Mutating a minibinder against a pyridoxamine 5'-phosphate oxidase family protein

The target is a pyridoxamine 5'-phosphate oxidase family protein from a Peptococcaceae bacterium.

Target sequence: MEKAQAIATAEEILQRVSTLVLATIGENGFPNARTMRKHAMNKSLETIYFTTETGSRKTKELTNNNKVCVHYYETGEKGHMCIFLEGEALVTRDKSVREKLWTETSLRRYPQGVDDPNYTVIIVKPQKLRLAMGKDSFEFSL

Starting binder sequence: GKVTKDIYFDAFKDMDALEKLAKKKFGENIDVFAEYAKTEDDPEVKALYDAIKAKVAQILAGVKAGKLDPADAEYLRQ

In silico complex, binder last:
Amino acid sequence: MEKAQAIATAEEILQRVSTLVLATIGENGFPNARTMRKHAMNKSLETIYFTTETGSRKTKELTNNNKVCVHYYETGEKGHMCIFLEGEALVTRDKSVREKLWTETSLRRYPQGVDDPNYTVIIVKPQKLRLAMGKDSFEFSL
Amino acid sequence: GKVTKDIYFDAFKDMDALEKLAKKKFGENIDVFAEYAKTEDDPEVKALYDAIKAKVAQILAGVKAGKLDPADAEYLRQ
Repeated sequence: MEKAQAIATAEEILQRVSTLVLATIGENGFPNARTMRKHAMNKSLETIYFTTETGSRKTKELTNNNKVCVHYYETGEKGHMCIFLEGEALVTRDKSVREKLWTETSLRRYPQGVDDPNYTVIIVKPQKLRLAMGKDSFEFSL
Repeated sequence: GKVTKDIYFDAFKDMDALEKLAKKKFGENIDVFAEYAKTEDDPEVKALYDAIKAKVAQILAGVKAGKLDPADAEYLRQ
């Protein structure tokens, strides 16, 4: 599988799924992982956006060590499909970023609007894609 | 004045309705709020979206003026 084809495959899957796993490095050295709701802005592997709570454990961990893995897994009639995106995360409350991601439905999570003090963004810059499809595995630097 | 939590309920109910309508017309994978431009030529989608936008603007103005408590939105998680 060529790099461009693998990227297109991963991007197609990411456009149709609702949740991803975000893995972080804990302050004690143990990994932590949780599901994150995928934002519709996540159309390409160049940048992955998540919204989260200000001051949450994951935001503190990422301030300390910004290395992450974004993971998606599914099974179906065609076998296992796994996506791993290794990269670096930035935690930010930059207003232009918050405004960029804001939609009318964001009010559910942030009832004070774009300036809700709980409104924080995680920006992930993937650096490596690993795509596992059945018995085959492909890995590319991004 | 009416209890402010009802306006949150009405807005969130309309958001649910628009999500269902958009999925019916444009497919199960549509995110109508993030991808509104793909759906805005549909008059039913536009009308409901505009009603939601107006309610959201009213809620946010009420919060800014101190006339609406954003904590009341938590009542609607049920």

All structures and binding outcomes here are computed predictions, untested by experiment.

Round 1. Does p.Asp31Glu/p.Tyr49Phe strengthen the starting design's predicted binding to the target? Prediction: No, binding gets much weaker, and the starting design is kept. Originally, Asp31 in a binder loop rests against target Ala40, and Tyr49 on binder helix 3 lies against target Glu104. The mutations lengthen the acidic side chain and remove the tyrosine's hydroxyl. Both look mild, yet the variant cannot be placed reliably on the target, so there are no new contacts to show which matters.

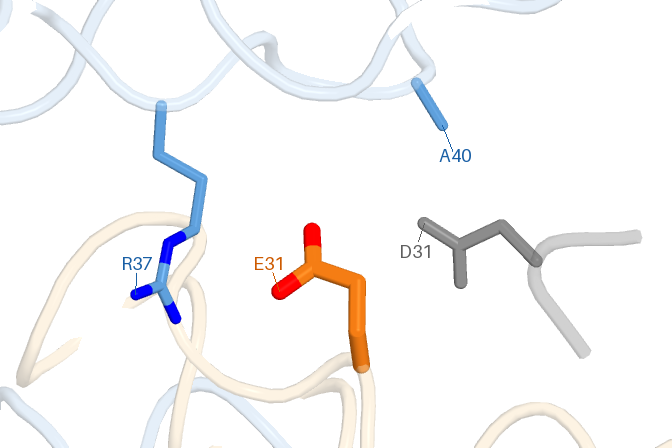
Binder p.Asp31Glu, overlaid on the earlier pose near target Arg37 and Ala40, with the old side chain gray, the new one orange and target residues blue. Only one of the repeated predictions is pictured each time, with dashes for its possible hydrogen bonds; the text goes by what most predictions agree on, which may be fewer bonds.

Round 2. True or false: with p.Thr39Val/p.Glu74Ala, the binder is predicted to bind less well than the best design so far. Prediction: False; it binds better, and both mutations are carried forward. Binder positions 39 on helix 2 and 74 on helix 4 make no lasting target contact before or after. Elsewhere, binder Met15 gains contact with target Glu104 and binder Leu76 with target Pro111, while binder Tyr49 and Pro70 lose their packing. The less polar side chains may act indirectly, by changing how the helices settle.

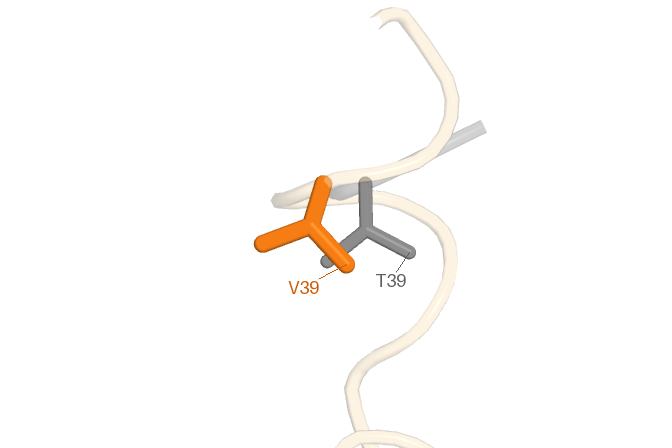
Binder p.Thr39Val, with no target residue near enough to draw.

Round 3. Is the p.Ile7Ser/p.Ala73Leu variant expected to be a stronger binder? Prediction: Yes, stronger, and it becomes the best design so far. Binder position 7 on helix 1 stays out of the interface. On helix 4, Ala73 has no stable target contact, whereas Leu73 reaches target Pro111 and Gln112. Binder Leu60 also picks up target Gln112, and binder Arg77 meets target Pro111. The larger nonpolar side chain plausibly covers this target loop better, although neither mutation is tested alone.

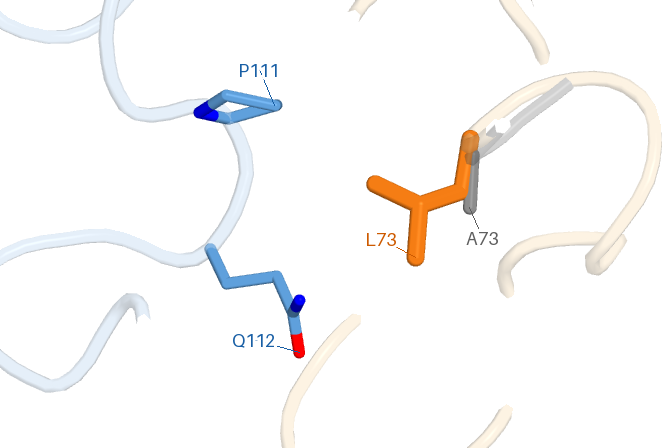
Binder p.Ala73Leu with target Pro111 and Gln112.

Round 4. Does p.Lys24Glu/p.Ala57Asp strengthen modelled binding? Prediction: No, binding stays about the same, and neither mutation is kept. Binder position 24 on helix 1 holds no target contact with either charge. On helix 3, Ala57 has none either, but Asp57 brings a negative charge near target Glu104. Any repulsion appears to be small or offset.

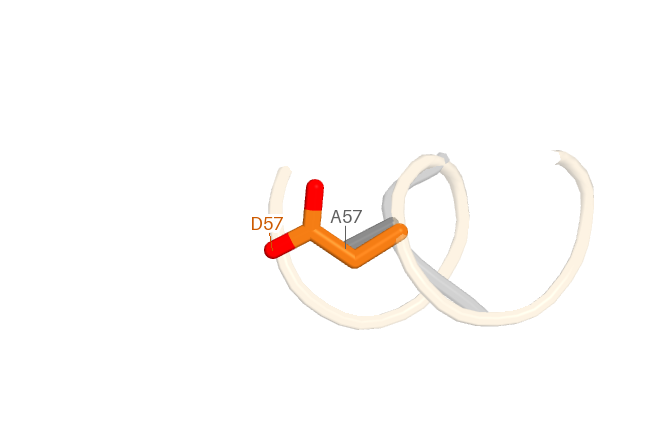
Binder p.Ala57Asp, with no target residue within drawing distance.

Round 5. True or false: p.Tyr8Ile/p.Asn29Ser leaves predicted binding below that of the best design so far. Prediction: True, it binds far less well, and the pair is dropped. Tyr8 on binder helix 1 lies against target Leu107 and Pro111 and hydrogen bonds to the Pro111 backbone. The shorter Ile8, lacking a ring and hydroxyl, keeps none of this. In the binder loop, Ser29 meets target Arg16, which Asn29 only grazes. Among other shifts, binder Glu19 loses its salt bridge to target Arg108, and binder Leu60 leaves target Gln112 and Gly113. Losing the tyrosine seems the likelier cause.

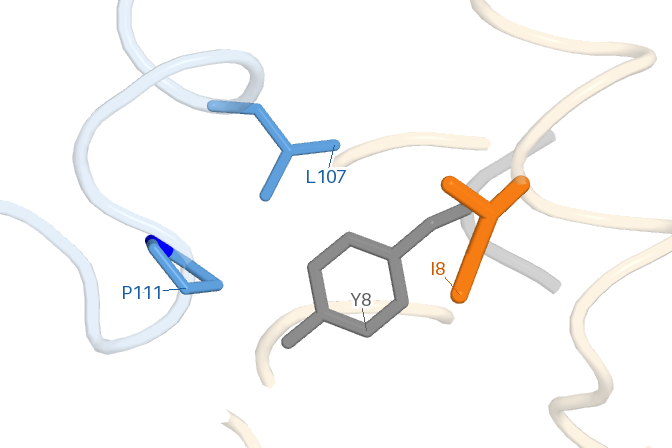
Binder p.Tyr8Ile with target Leu107 and Pro111.

Round 6. Is the p.Phe12Asp/p.Lys53Asp variant predicted to be a stronger binder? Prediction: No, it is a much weaker binder and is set aside. Phe12 on binder helix 1 covers target Leu107 and Arg108, and Asp12 trades that packing for a salt bridge to Arg108. On helix 3, Lys53 lies against target Glu104, where Asp53 puts like charges together. Binder Leu73 and Leu76 also lose contacts with the target loop. Lost nonpolar surface and added repulsion probably outweigh the gains, which include a hydrogen bond from binder Tyr49 to target Glu104.

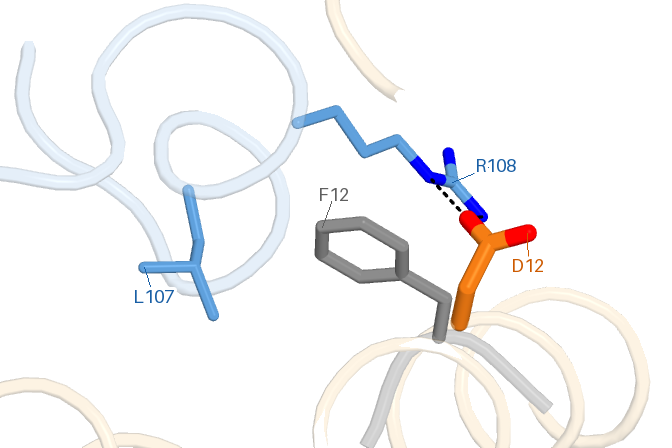
Binder p.Phe12Asp with target Leu107 and Arg108.

Round 7. Does p.Met15Glu/p.Glu19Asp strengthen computed binding? Prediction: No, binding gets much weaker, so neither is kept. On binder helix 1, Met15 sits against target Glu104 and Thr105, and Glu19 forms a salt bridge with target Arg108. The variant has no dependable bound structure. Glu15 would put an acid beside target Glu104, and the shorter Asp19 might fall short of the arginine; either could contribute.

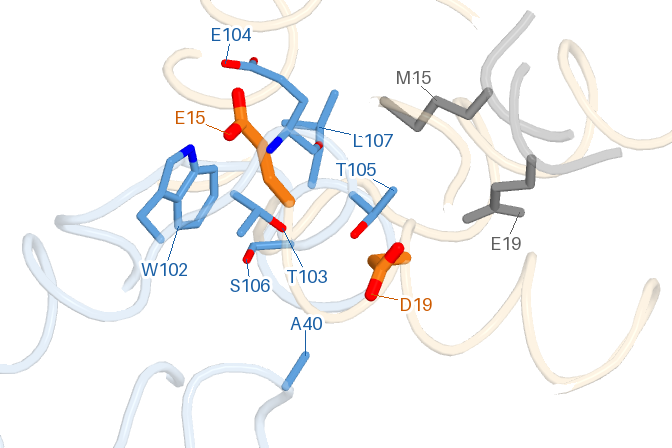
Binder p.Met15Glu/p.Glu19Asp, overlaid on the earlier pose with target residues including Glu104, Thr105 and Leu107.

Round 8. True or false: with p.Asp16Lys/p.Val63Trp, the binder is no longer expected to match the best design so far. Prediction: True, it binds far less well, and both are discarded. Asp16 on binder helix 1 forms a salt bridge with target Arg108, while the positive Lys16 finds no lasting partner. On helix 3, Trp63 touches target Gln112 just as Val63 does. Charge reversal beside the arginine is a plausible cause, though the bulk of tryptophan cannot be excluded.

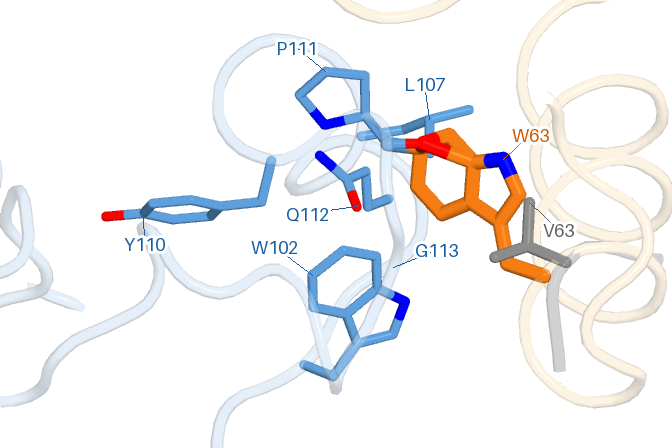
Binder p.Val63Trp near target Leu107, Pro111 and Gln112, with the old binder overlaid on the new pose.

Round 9. Is the p.Val56Ala/p.Arg77Tyr variant modelled as a stronger binder? Prediction: No, it is far weaker and is not kept. Val56 on binder helix 3 nestles against target Glu104 and Leu107. Arg77 on helix 4 touches target Pro111 and forms a salt bridge with target Asp116. Alanine could leave a gap and tyrosine removes the charge, but the variant's placement is too uncertain to separate these effects.

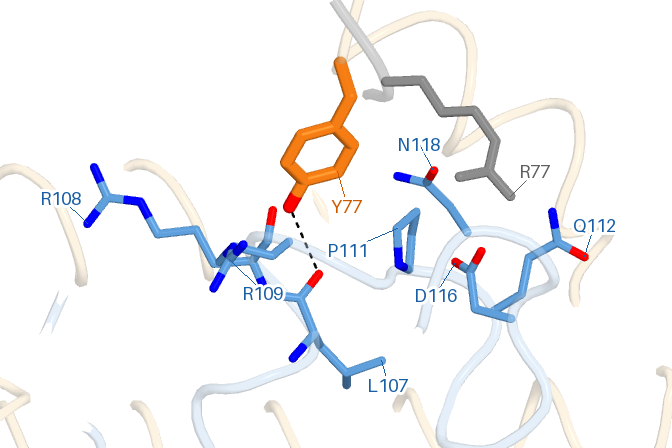
Binder p.Arg77Tyr with target residues including Pro111, Gln112 and Asp116.

Round 10. Does p.Val63Phe/p.Arg77Tyr strengthen predicted binding? Prediction: No, binding stays about the same, and the best design so far stands. Binder Phe63 keeps the valine's contact with target Gln112. Binder Tyr77 gives up the salt bridge but lies against target Pro111 and Asp116 and hydrogen bonds to Gln112 and Asp116, while binder Leu73 loses target Pro111. Since Tyr77 is tolerated here, p.Val56Ala becomes the likelier source of the loss in round 9.

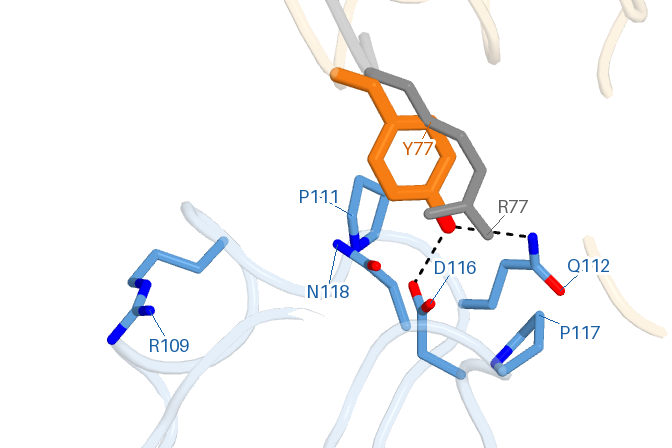
Binder p.Arg77Tyr with target residues including Gln112, Asp116 and Pro117.

Round 11. True or false: p.Asn29Pro/p.Tyr49Ile lowers computed binding relative to the best design so far. Prediction: True, it binds much less well, and the pair is dropped. Binder Asn29 only brushes target Arg16, as binder Tyr49 does target Glu104, so these contacts do not explain why the variant lacks a reliable placement. Proline may distort the binder loop, or the tyrosine may support the binder's own fold.

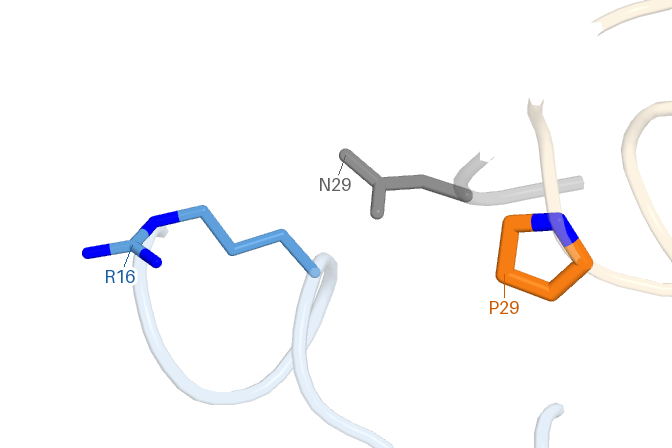
Binder p.Asn29Pro, overlaid on the earlier pose near target Arg16.

Round 12. Is the p.Tyr8Phe/p.Tyr49Asn variant expected to bind more strongly? Prediction: No, it is a much weaker binder and is discarded. No trustworthy complex emerges. Binder Phe8 keeps a ring that could cover target Leu107 and Pro111, but lacks the hydroxyl that bonds to the Pro111 backbone. That bond may not be the whole story: binder Tyr49 scarcely reaches target Glu104, yet its replacement also accompanies large predicted losses in rounds 1 and 11.

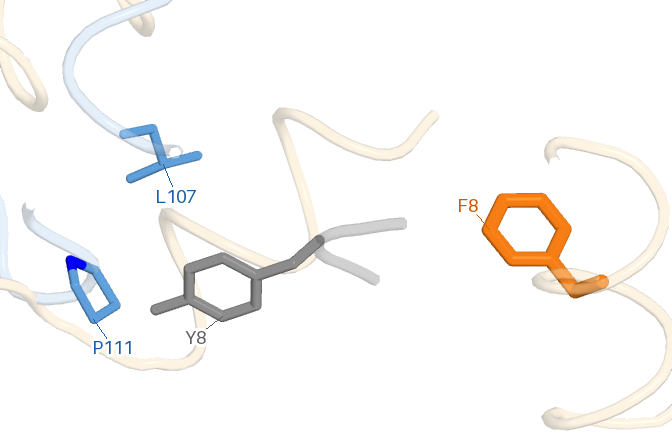
Binder p.Tyr8Phe, overlaid on the earlier pose with target Leu107 and Pro111.

Round 13. Does p.Leu60Phe/p.Leu73Glu strengthen modelled binding? Prediction: No, binding gets weaker, and both leucines stay. Binder Leu60 on helix 3 contacts target Leu107, Gln112 and Gly113, and Phe60 exchanges Gln112 for target Trp102. Binder Glu73 keeps the contact with target Gln112 and adds a hydrogen bond to it, but loses target Pro111. A polar bond may be poor compensation for uncovering the proline, although the larger ring at 60 could also cost something.

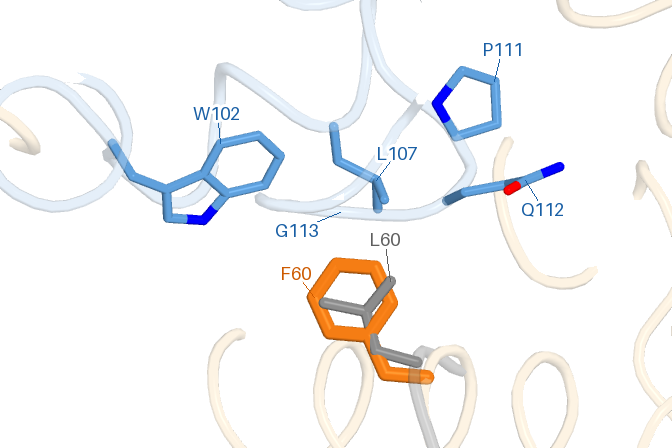
Binder p.Leu60Phe with target Trp102, Leu107, Pro111, Gln112 and Gly113.

Round 14. True or false: with p.Phe12Thr/p.Lys53Leu, predicted binding falls short of the best design so far. Prediction: True, it binds far less well, and neither is kept. The variant's position on the target is unresolved. Threonine is probably too small to replace binder Phe12 against target Leu107 and Arg108, and binder Leu53 removes a positive charge beside target Glu104. As in round 6, both positions change together, so their shares are unknown.

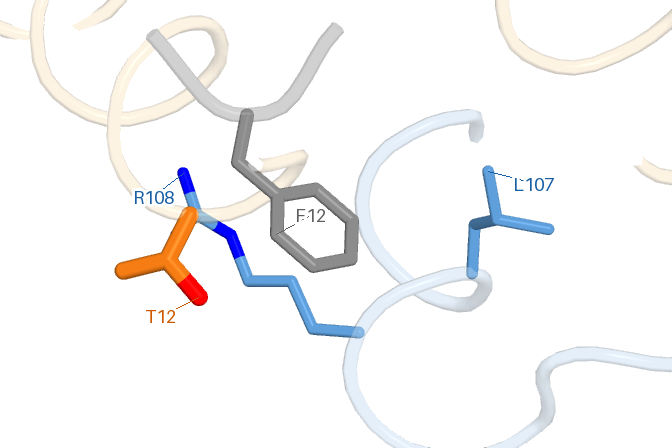
Binder p.Phe12Thr, overlaid on the earlier pose with target Leu107 and Arg108.

Round 15. Is the p.Asp16Glu/p.Arg77Glu variant predicted to be a stronger binder? Prediction: No, it binds about as well and is not adopted. Binder Glu16 only grazes target Arg108, losing the salt bridge of Asp16. Binder Glu77 still touches target Pro111 but now faces target Asp116 with a like charge. Neither salt bridge therefore seems essential, which suggests that round 8 reflects the added positive charge or the tryptophan more than the missing bridge.

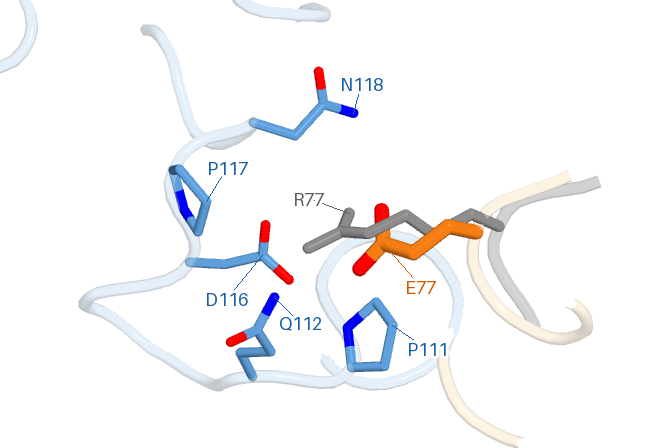
Binder p.Arg77Glu with target residues including Pro111 and Asp116.

Round 16. Does p.Phe12Ser/p.Leu60Met strengthen computed binding? Prediction: No, binding gets much weaker, and the pair is dropped. The variant settles into no convincing bound arrangement. Methionine preserves the nonpolar character of binder Leu60, which meets target Leu107, Gln112 and Gly113, whereas serine removes the ring lying against target Leu107 and Arg108. With binder Lys53 intact this time, the case for Phe12 grows, though Met60 may contribute.

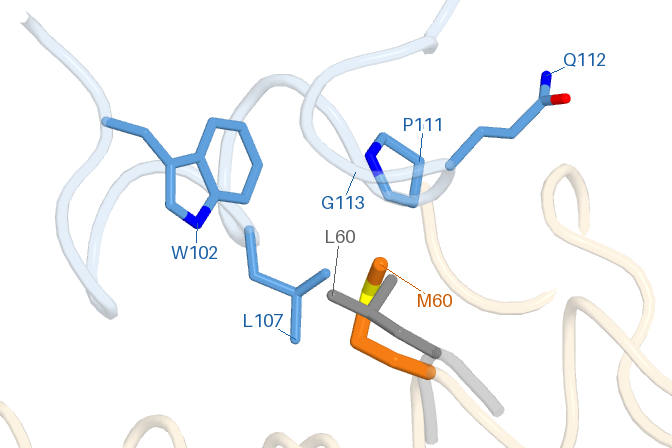
Binder p.Leu60Met with target residues including Leu107, Gln112 and Gly113.

Round 17. True or false: with p.Tyr8Leu/p.Arg77Phe, the binder is expected to bind less well than the best design so far. Prediction: True, far less well, and neither is kept. Binder Leu8 loses the tyrosine's packing and its hydrogen bond to target Pro111. Binder Phe77 leaves target Pro111 and Asp116 and merely brushes target Arg109. Binder Met15 also loses target Glu104, and binder Leu60 loses target Gly113. Because position 77 tolerates other replacements, losing Tyr8 is the more probable cause.

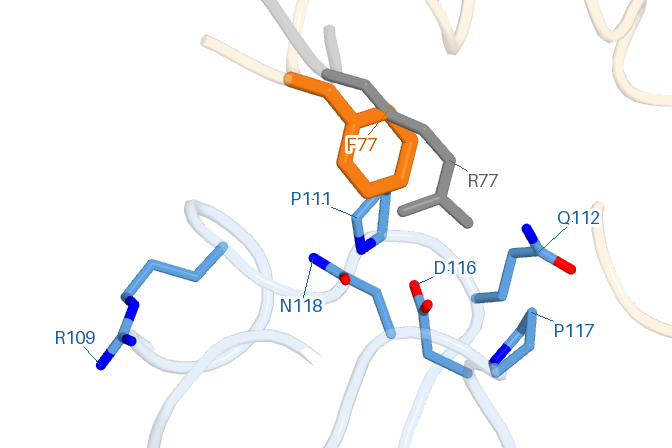
Binder p.Arg77Phe with target residues including Arg109, Pro111 and Asp116.

The best design overall comes from round 3 and carries p.Ile7Ser/p.Thr39Val/p.Ala73Leu/p.Glu74Ala. It is predicted to bind far better than the starting design, with a confidently modelled interface.

Final binder sequence: GKVTKDSYFDAFKDMDALEKLAKKKFGENIDVFAEYAKVEDDPEVKALYDAIKAKVAQILAGVKAGKLDPADLAYLRQ

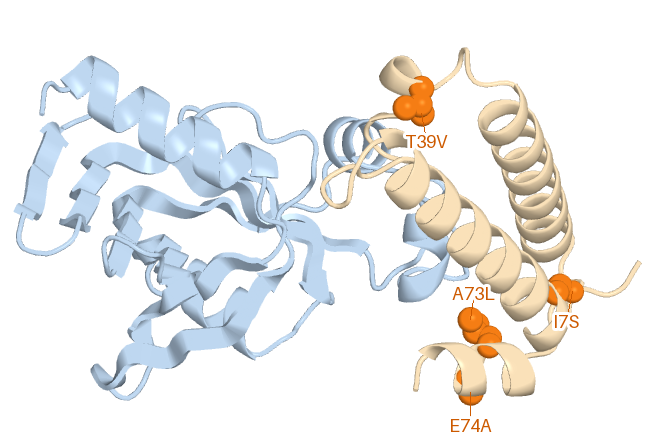
The whole final complex, with the target pale blue, the binder pale orange and side chains that differ from the start as orange spheres.

The predictions favor a binder that covers target Leu107 and the Pro111 to Gly113 loop with aromatic and other nonpolar side chains. Since the mutations come in pairs, each position's role is an inference. On binder helix 1, the preferred residues are tyrosine at 8, offering a ring and a hydrogen bond to the target backbone, phenylalanine at 12 and methionine at 15. Binder Val56, Leu60, Leu73 and Leu76 extend the nonpolar surface, and the untested Phe33 lies against target Glu104 and Thr105.

Around this patch, the predictions favor acids at binder positions 16 and 19 facing target Arg108, and lysine at 53 beside target Glu104. Binder position 77 accepts arginine, tyrosine or glutamate, all of which touch target Pro111, and position 63 accepts valine or phenylalanine. The predictions argue against shrinking the central packing residues or making them polar, against a positive charge at 16, and against replacing binder Tyr49, however little it touches the target.